Side-chain edits in a nanobody designed against a GIY-YIG nuclease family protein

The target was a GIY-YIG nuclease family protein, or possibly one domain of it, from the Bacteroidota/Chlorobiota group. The site lay on the strand running from its phenylalanine-serine pair through two adjacent tyrosines, flanked by helices and the C-terminal tail. The structures and binding outcomes described here were all computed, and none was measured.

Target sequence: MNFVYVLKSQQDGKRYIGLTNNLEKRLRQHNSGKVKSTKNRRPFSLVYYEEFEDRSEAAQREKFFKTGKGREFLNNKLMVL

Starting nanobody (VHH): QVQLQESGGGLVQAGGSLRLSCTTSGLTRSFVAVSWFRQAPGEEREFVGAIRLIGGYTDYADSVKGRFTISRDNAKNTFYLQMNSLKTEDTAVYYCAALRAGTRGDPEPEYYWGQGTQVTVSS

Here is the predicted structure of the unmutated complex.
């Protein structure tokens, strides 16, 4: 199972978008400082994710969330999160 | 199918406290948050706060920050909204809602709502 996930940094309020097969483990990795690109932005909350059987579909969804339309979608859905 | 039921509303004097409960069933792994909203007469429904189902982080609207606290009792499948230092402006119907993320069979995210509980704060 593949997850496209959205984190929110409690330091800067900005998002991070990624892929994983284990949400709980990946959140722990980010918050324990094991991910170099996010180490200085800790802590993170997991604010949204979507589940996919097909890795190719998950990769395309991750790409979508990184576009202007994807950001607009997340803003509308995550406005109240 | 997910169900949410609020309880604990009532009449309380300004400065007082009240705890609302949201009893849930059917929260699958595809659910990402439980949120509280409120709606006063003639107004749009407004966000109060949320708890993330993975990681447990909480978030609050500025108008309630420092006065309201969300917590969870996993054994009872229940979420709480502890409301302290209540003001007449807090008078509203309070709703709990669960956000389901998109899934393989149902790709559109969706909120599922309880029926609401009335909170009335008198001066």
């Amino acid at each position: 199972m593949n997850f496209v996930y959205v984190l929110k940094s409690q330091q800067d309020g900005k998002r991070y978008i990624g892929l994983t097969n284990n949400l709980e483990k990946r959140l722990r990795q980010h918050n324990s400082g094991k991910v170099k690109s996010t180490k200085n932005r800790r802590p993170f909350s997991l604010v949204y994710y979507e589940e996919f059987e097909d890795r190719s579909e998950a990769a395309q969804r991750e790409k979508f969330f990184k576009t202007g339309k994807g950001r607009e979608f997340l803003n509308n859905k995550l406005m109240v999160l | 199918q997910v169900q949410l039921q609020e309880s604990g509303g009532g009449l309380v004097q300004a400065g007082g406290s009240l705890r609302l409960s949201c009893t849930t069933s059917g929260l699958t792994r595809s659910f990402v948050a439980v949120s509280w909203f409120r709606q006063a007469p003639g107004e749009e429904r407004e966000f109060v706060g949320a708890i993330r189902l993975i990681g447990g982080y909480t978030d609050y609207a500025d108008s309630v920050k420092g006065r309201f606290t969300i917590s969870r009792d996993n054994a009872k499948n229940t979420f709480y909204l502890q409301m302290n230092s209540l003001k007449t402006e807090d008078t509203a119907v309070y709703y709990c809602a669960a956000l389901r993320a998109g899934t393989r069979g149902d790709p559109e995210p969706e909120y599922y709502w309880g029926q609401g509980t009335q909170v009335t704060v008198s001066s």

Numbering is sequential along each chain, with no antibody scheme. At the start, the binder's CDR1 lay against target Tyr48 and Tyr49, CDR2 stretched from target Ser45 to Leu23, and CDR3 reached target Phe73 and Lys77. Every edit was in the binder, and each variant was compared with its parent, the best design up to then.

Under p.Arg29Pro and p.Ser30Asn, both in CDR1, predicted binding was far worse, with no reliable placement on the target. Arg29 had made a backbone hydrogen bond to target Tyr49, which Ser30 only grazed. Proline lacks an amide hydrogen and restricts the backbone, so it may have disturbed this loop. The starting design remained the parent.

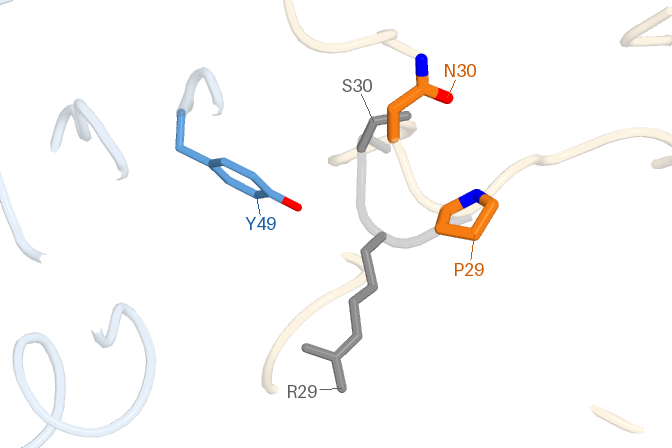
Edits p.Arg29Pro and p.Ser30Asn near target Tyr49, with old side chains gray, new ones orange and target residues blue. These views use one predicted model apiece and draw its polar contacts as dashes; only those that persist from model to model count as bonds in the text.

The interface with p.Arg52Tyr in CDR2 and p.Gly102Arg in CDR3 was predicted to be better, and both were kept. Tyr52 sat on target Val47, as the arginine had. Gly102's backbone hydrogen bond to target Tyr48 gave way to main-chain bonds from Arg102 to target Tyr49 and Glu51, plus packing on Glu50. Closer pairing with the strand plausibly outweighed some contacts lost by binder Arg29 and Ile54.

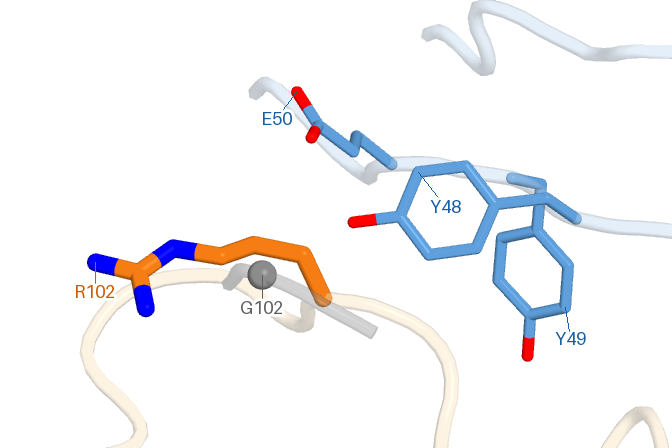
Edit p.Gly102Arg beside target Tyr48, Tyr49 and Glu50.

Predicted binding with p.Tyr57Asn in CDR2 and p.Leu99Phe in CDR3 improved, making this the parent. Tyr57 had touched target Lys8, Gln10 and Ser45, whereas Asn57 held only Ser45. Leu99 had hardly reached the target, but Phe99 rested on its Tyr48 and Leu78, a suitably hydrophobic spot for a ring. The pose also shifted, further obscuring each edit's share.

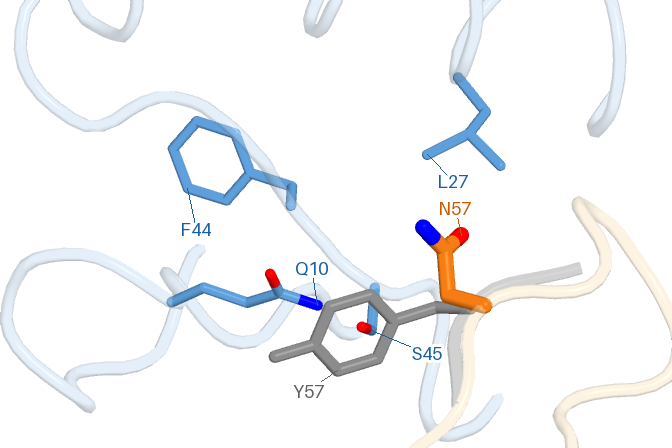
Edit p.Tyr57Asn, with the old binder laid onto the new pose, near target Gln10, Leu27, Phe44 and Ser45.

Under p.Asn57Arg and p.Arg102Glu, modelled binding was much worse, and the pair was dropped. Arg57 gained a hydrogen bond to target Gln10. Glu102 left target Glu50 and Arg61 for Phe73 and a salt bridge with Lys77, while binder Glu108 lost its own bridge to that lysine. The new acid may simply have displaced an existing partner.

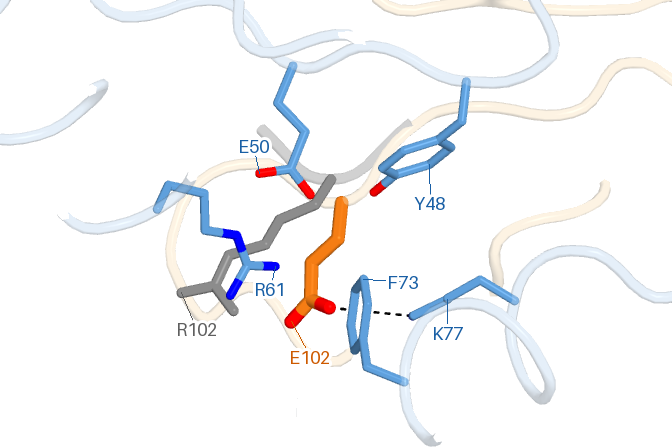
Edit p.Arg102Glu among target Tyr48, Glu50, Arg61, Phe73 and Lys77.

For p.Val32Ala in CDR1 and p.Tyr111Lys in CDR3, the computed interface was far poorer than the parent's. Val32 had nestled against target Tyr48 and Tyr49, but alanine only skimmed Tyr49, and binder Arg102 and Pro109 lost contacts with Tyr48. Lys111 reached target Val80, where tyrosine had had no lasting contact, apparently too little compensation.

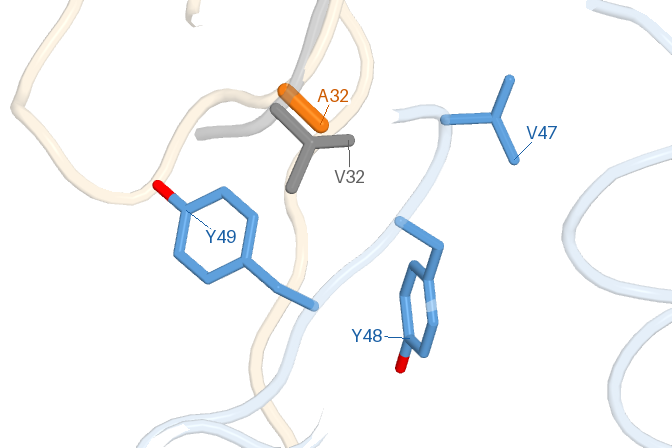
Edit p.Val32Ala against target Val47, Tyr48 and Tyr49.

Predicted binding with p.Ala50Gln in CDR2 and p.Gly105Thr in CDR3 improved, and both were carried forward. Neither old residue had steadily touched the target, nor did Thr105. The longer Gln50 reached target Met79, as did binder framework residue Phe37. Covering the tail may have helped, although the binder gave up salt bridges from Asp59 and Arg104.

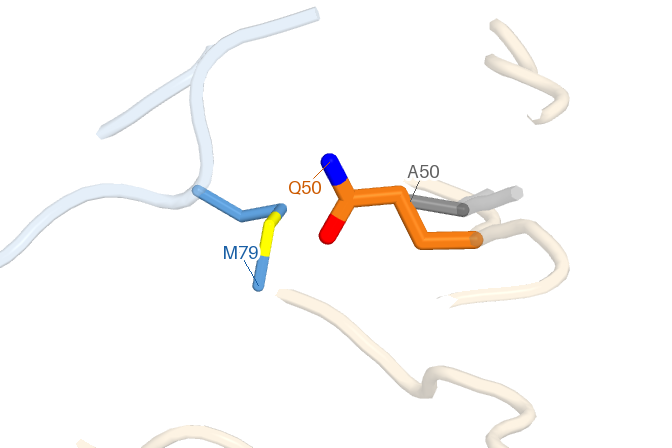
Edit p.Ala50Gln beside target Met79.

Under p.Thr103Ser and p.Glu108Asp, both in CDR3, binding was predicted to be worse, so the parent stayed. Position 103 made no persistent contact either way. Aspartate, one carbon shorter than glutamate, lost the salt bridge to target Lys77, suggesting that reach mattered as well as charge.

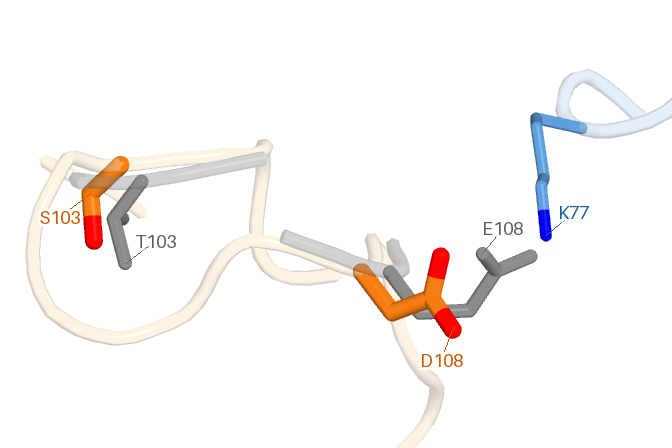
Edits p.Glu108Asp and p.Thr103Ser, with target Lys77.

The interface for p.Thr103Ser with p.Asp106Leu, also in CDR3, was predicted to beat the parent's, and this became the new parent. Neither position held a target contact before or after, so direct contacts did not explain it. Elsewhere, binder Arg29 regained its backbone bond to target Tyr49, and Pro109 settled on target Tyr48. The shared serine edit made p.Glu108Asp the likelier liability in the previous variant.

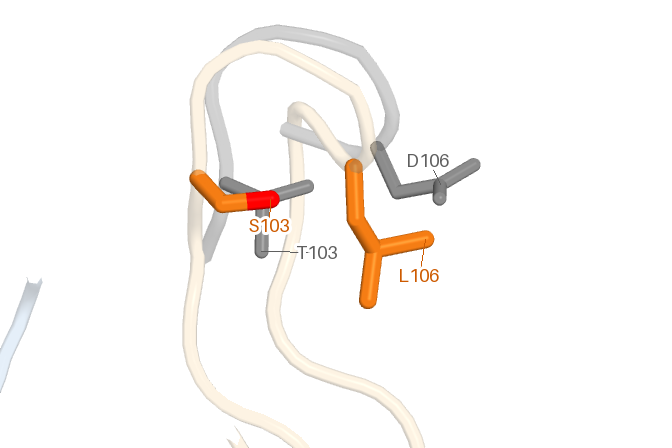
Edits p.Thr103Ser and p.Asp106Leu, with no target residue close enough to draw.

Modelled binding with p.Val32Ala and the CDR2 edit p.Ile54Thr worsened sharply, leaving no dependable pose. Ile54 had rested on target Leu23, Glu24, Leu46 and Tyr49, a largely hydrophobic patch that threonine would fill poorly. Trimming Val32 probably weakened the packing on the target's tyrosines too. Neither edit was kept.

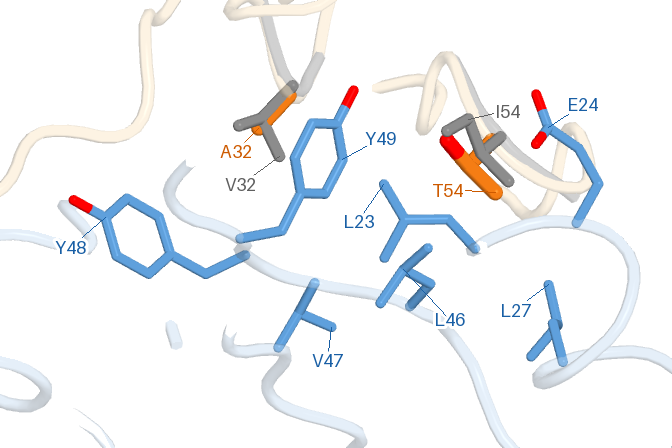
Edits p.Ile54Thr and p.Val32Ala, overlaid on the parent's pose, near target Leu23, Glu24, Leu27 and Leu46 through Tyr49.

Under p.Phe31Ala in CDR1 and p.Pro109Ala in CDR3, predicted binding was far worse. Position 31 kept its backbone bond to target Tyr49. Pro109 had lain against target Tyr48, Phe73 and Lys77, while alanine engaged only Lys77, adding a backbone bond. Proline rings stack well on aromatics, so that loss was a plausible cause, though Phe31 may have supported its own loop.

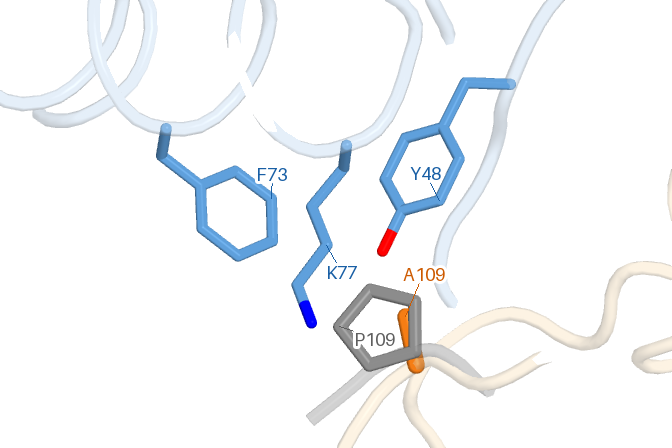
Edit p.Pro109Ala beside target Tyr48, Phe73 and Lys77.

With p.Ile54Arg and p.Phe99Tyr, the computed interface fell well below the parent's, and no convincing complex formed. One edit put a long charged chain where isoleucine had met target Leu23 and Leu46. The other added a hydroxyl to the ring lying on target Tyr48 and Leu78. Either could have spoiled a hydrophobic fit.

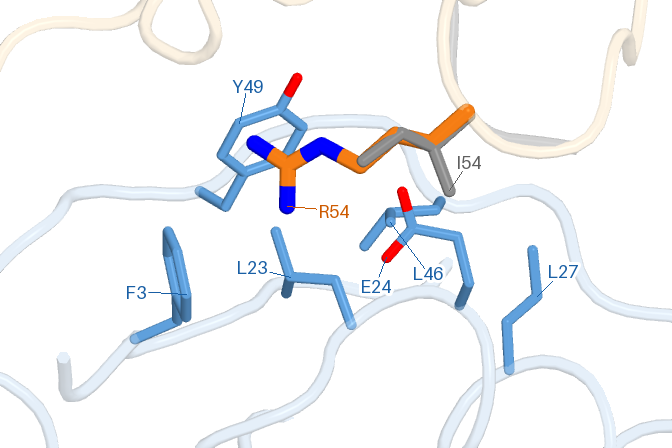
Edit p.Ile54Arg, overlaid on the parent's pose, among target Phe3, Leu23, Glu24, Leu27, Leu46 and Tyr49.

Predicted binding with p.Arg102Tyr and p.Glu108Gln worsened. Tyr102 preserved the backbone bond to target Tyr48 and the packing on Glu50 and Arg61, but lost arginine's salt bridge to Glu50. Gln108 merely brushed target Lys77. Relieving the like-charge pairing with target Arg61 and gaining a bridge from binder Arg104 to target Glu57 seemingly did not repay these losses.

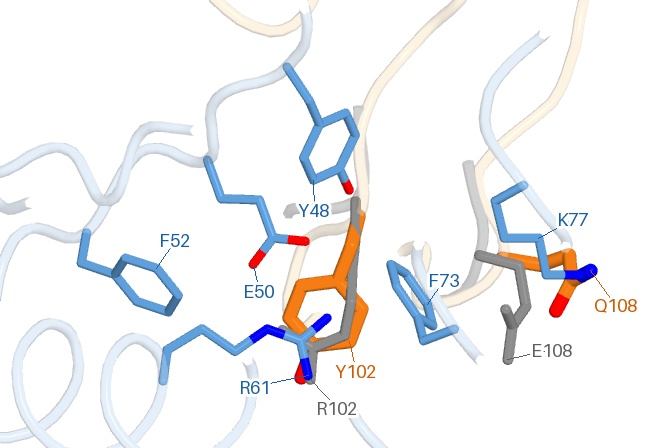
Edits p.Arg102Tyr and p.Glu108Gln near target Tyr48, Glu50, Phe52, Arg61, Phe73 and Lys77.

Under p.Phe31Tyr and p.Phe99Leu, expected binding was worse, and the parent stood. Tyr31 maintained the backbone bond to target Tyr49. The restored Leu99 lost target Tyr48 and scarcely met Leu78, supporting the idea that this space suited phenylalanine.

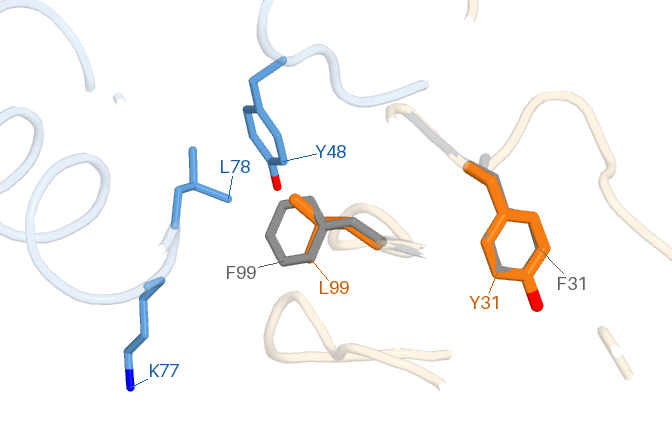
Edits p.Phe99Leu and p.Phe31Tyr, with target Tyr48, Lys77 and Leu78.

The interface for p.Arg29Ser and p.Arg102Tyr was predicted to be far worse than the parent's, without a trustworthy pose. In the parent, Arg29 paired with target Glu24 and Arg102 with target Glu50. Neutral replacements could make neither salt bridge, which may explain the decline.

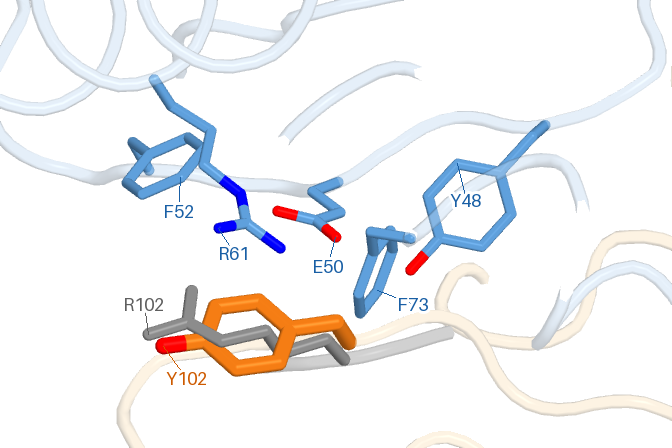
Edit p.Arg102Tyr, overlaid on the parent's pose, near target Tyr48, Glu50, Phe52, Arg61 and Phe73.

Modelled binding with p.Val32Lys and p.Phe99Val worsened greatly, and the binder's position became uncertain. Both original residues had leaned on target Tyr48. Lysine would bring charge into that packing, while valine was probably too short to span target Tyr48 and Leu78.

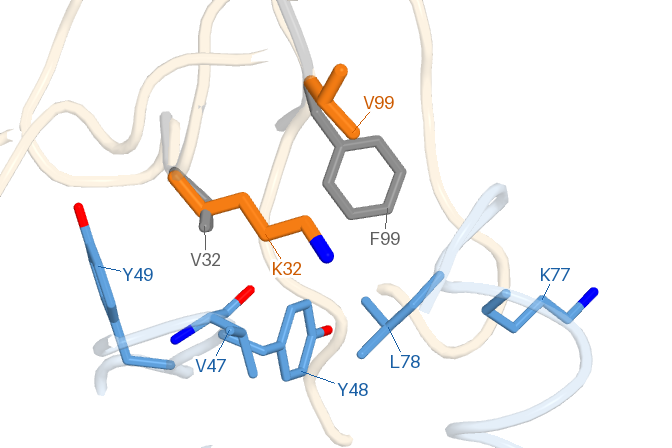
Edits p.Val32Lys and p.Phe99Val, overlaid on the parent's pose, near target Val47, Tyr48, Tyr49, Lys77 and Leu78.

Under p.Gly55Arg in CDR2 and p.Glu108Gly, predicted binding was much worse, with no credible docking. Gly55 had just grazed target Leu27, perhaps leaving little room for arginine, and glycine at 108 removed the acid that paired with target Lys77.

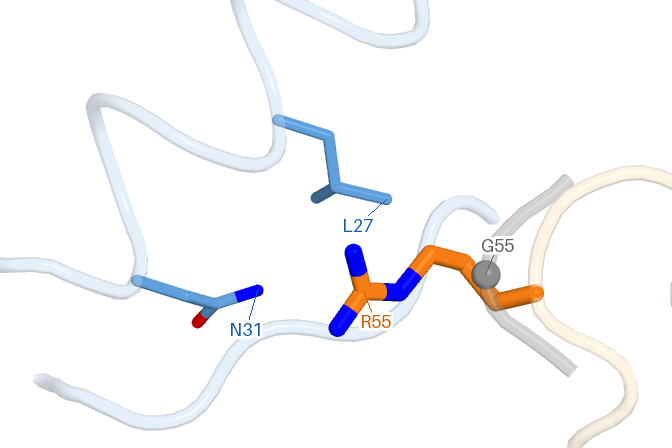
Edit p.Gly55Arg beside target Leu27 and Asn31.

For p.Ile54Val and p.Gly55Arg, the computed interface was far weaker than the parent's, again with no reliable pose. Valine would offer the patch around target Leu23 and Leu46 one carbon less. However, Arg55 had now appeared in two poor variants, so this mild trim could not be blamed alone.

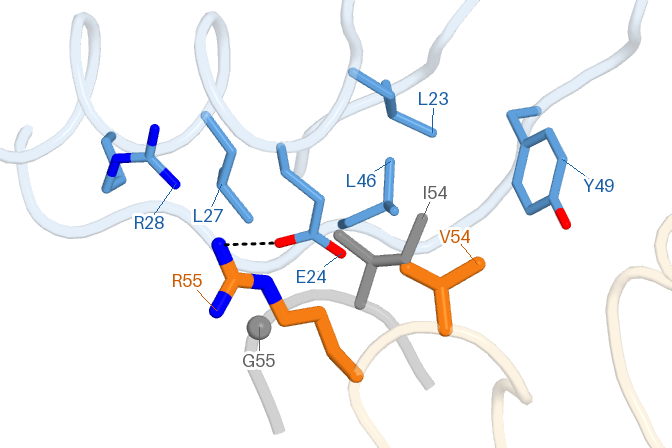
Edits p.Ile54Val and p.Gly55Arg near target Leu23, Glu24, Leu27, Arg28, Leu46 and Tyr49.

Predicted binding with p.Arg29Lys and p.Ile54Glu worsened markedly, and no pose was well defined. Lysine retained the charge that had paired with target Glu24. Glutamate, the more suspect edit, would put an acid on a hydrophobic patch beside that same acidic residue. The parent was unchanged.

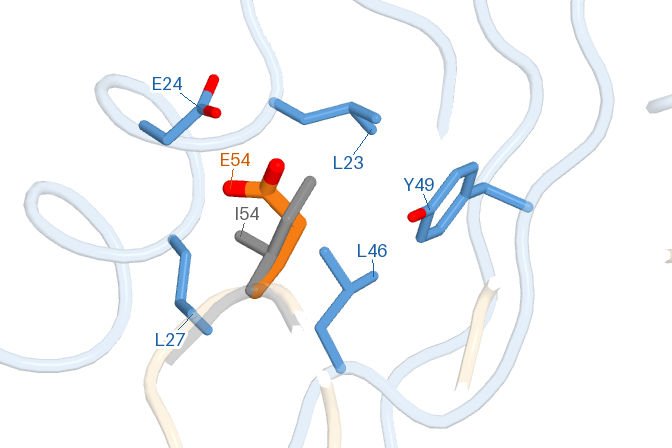
Edit p.Ile54Glu, overlaid on the parent's pose, among target Leu23, Glu24, Leu27, Leu46 and Tyr49.

The best design overall carried p.Ala50Gln, p.Arg52Tyr, p.Tyr57Asn, p.Leu99Phe, p.Gly102Arg, p.Thr103Ser, p.Gly105Thr and p.Asp106Leu. It had a confidently modelled interface and was predicted to bind far better than the start, although Gln50's contact with target Met79 had not persisted.

Final sequence: QVQLQESGGGLVQAGGSLRLSCTTSGLTRSFVAVSWFRQAPGEEREFVGQIYLIGGNTDYADSVKGRFTISRDNAKNTFYLQMNSLKTEDTAVYYCAAFRARSRTLPEPEYYWGQGTQVTVSS

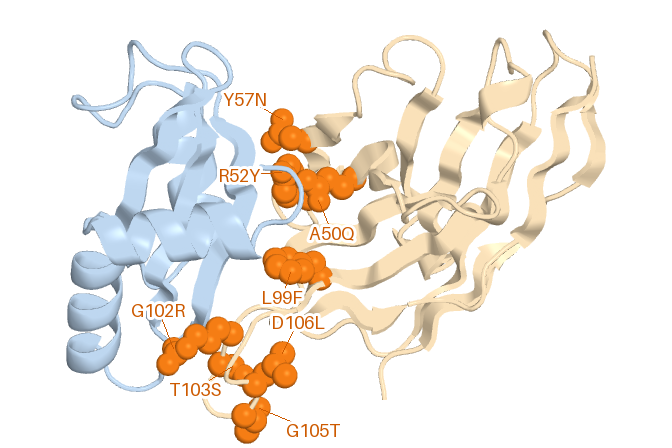
The whole final complex, with the target pale blue, the binder pale orange and side chains that differ from the start as orange spheres.

Because edits came in pairs, single-position preferences remained inferences. The predictions favored hydrophobic packing around target Tyr48 from binder Val32, Phe99 and Pro109, with Ile54 filling the patch at target Leu23, Leu46 and Tyr49 and Tyr52 lying along target Ser45 to Val47. Backbone hydrogen bonds from binder positions 29, 31 and 102 held the target's two tyrosines. Around this core, the models favored long charged side chains, with binder Arg29 at target Glu24, Arg102 at Glu50 and Glu108 at Lys77. They disfavored variants that shrank or added polarity to the packing residues, removed those salt bridges, or introduced proline at binder position 29 or arginine at 55.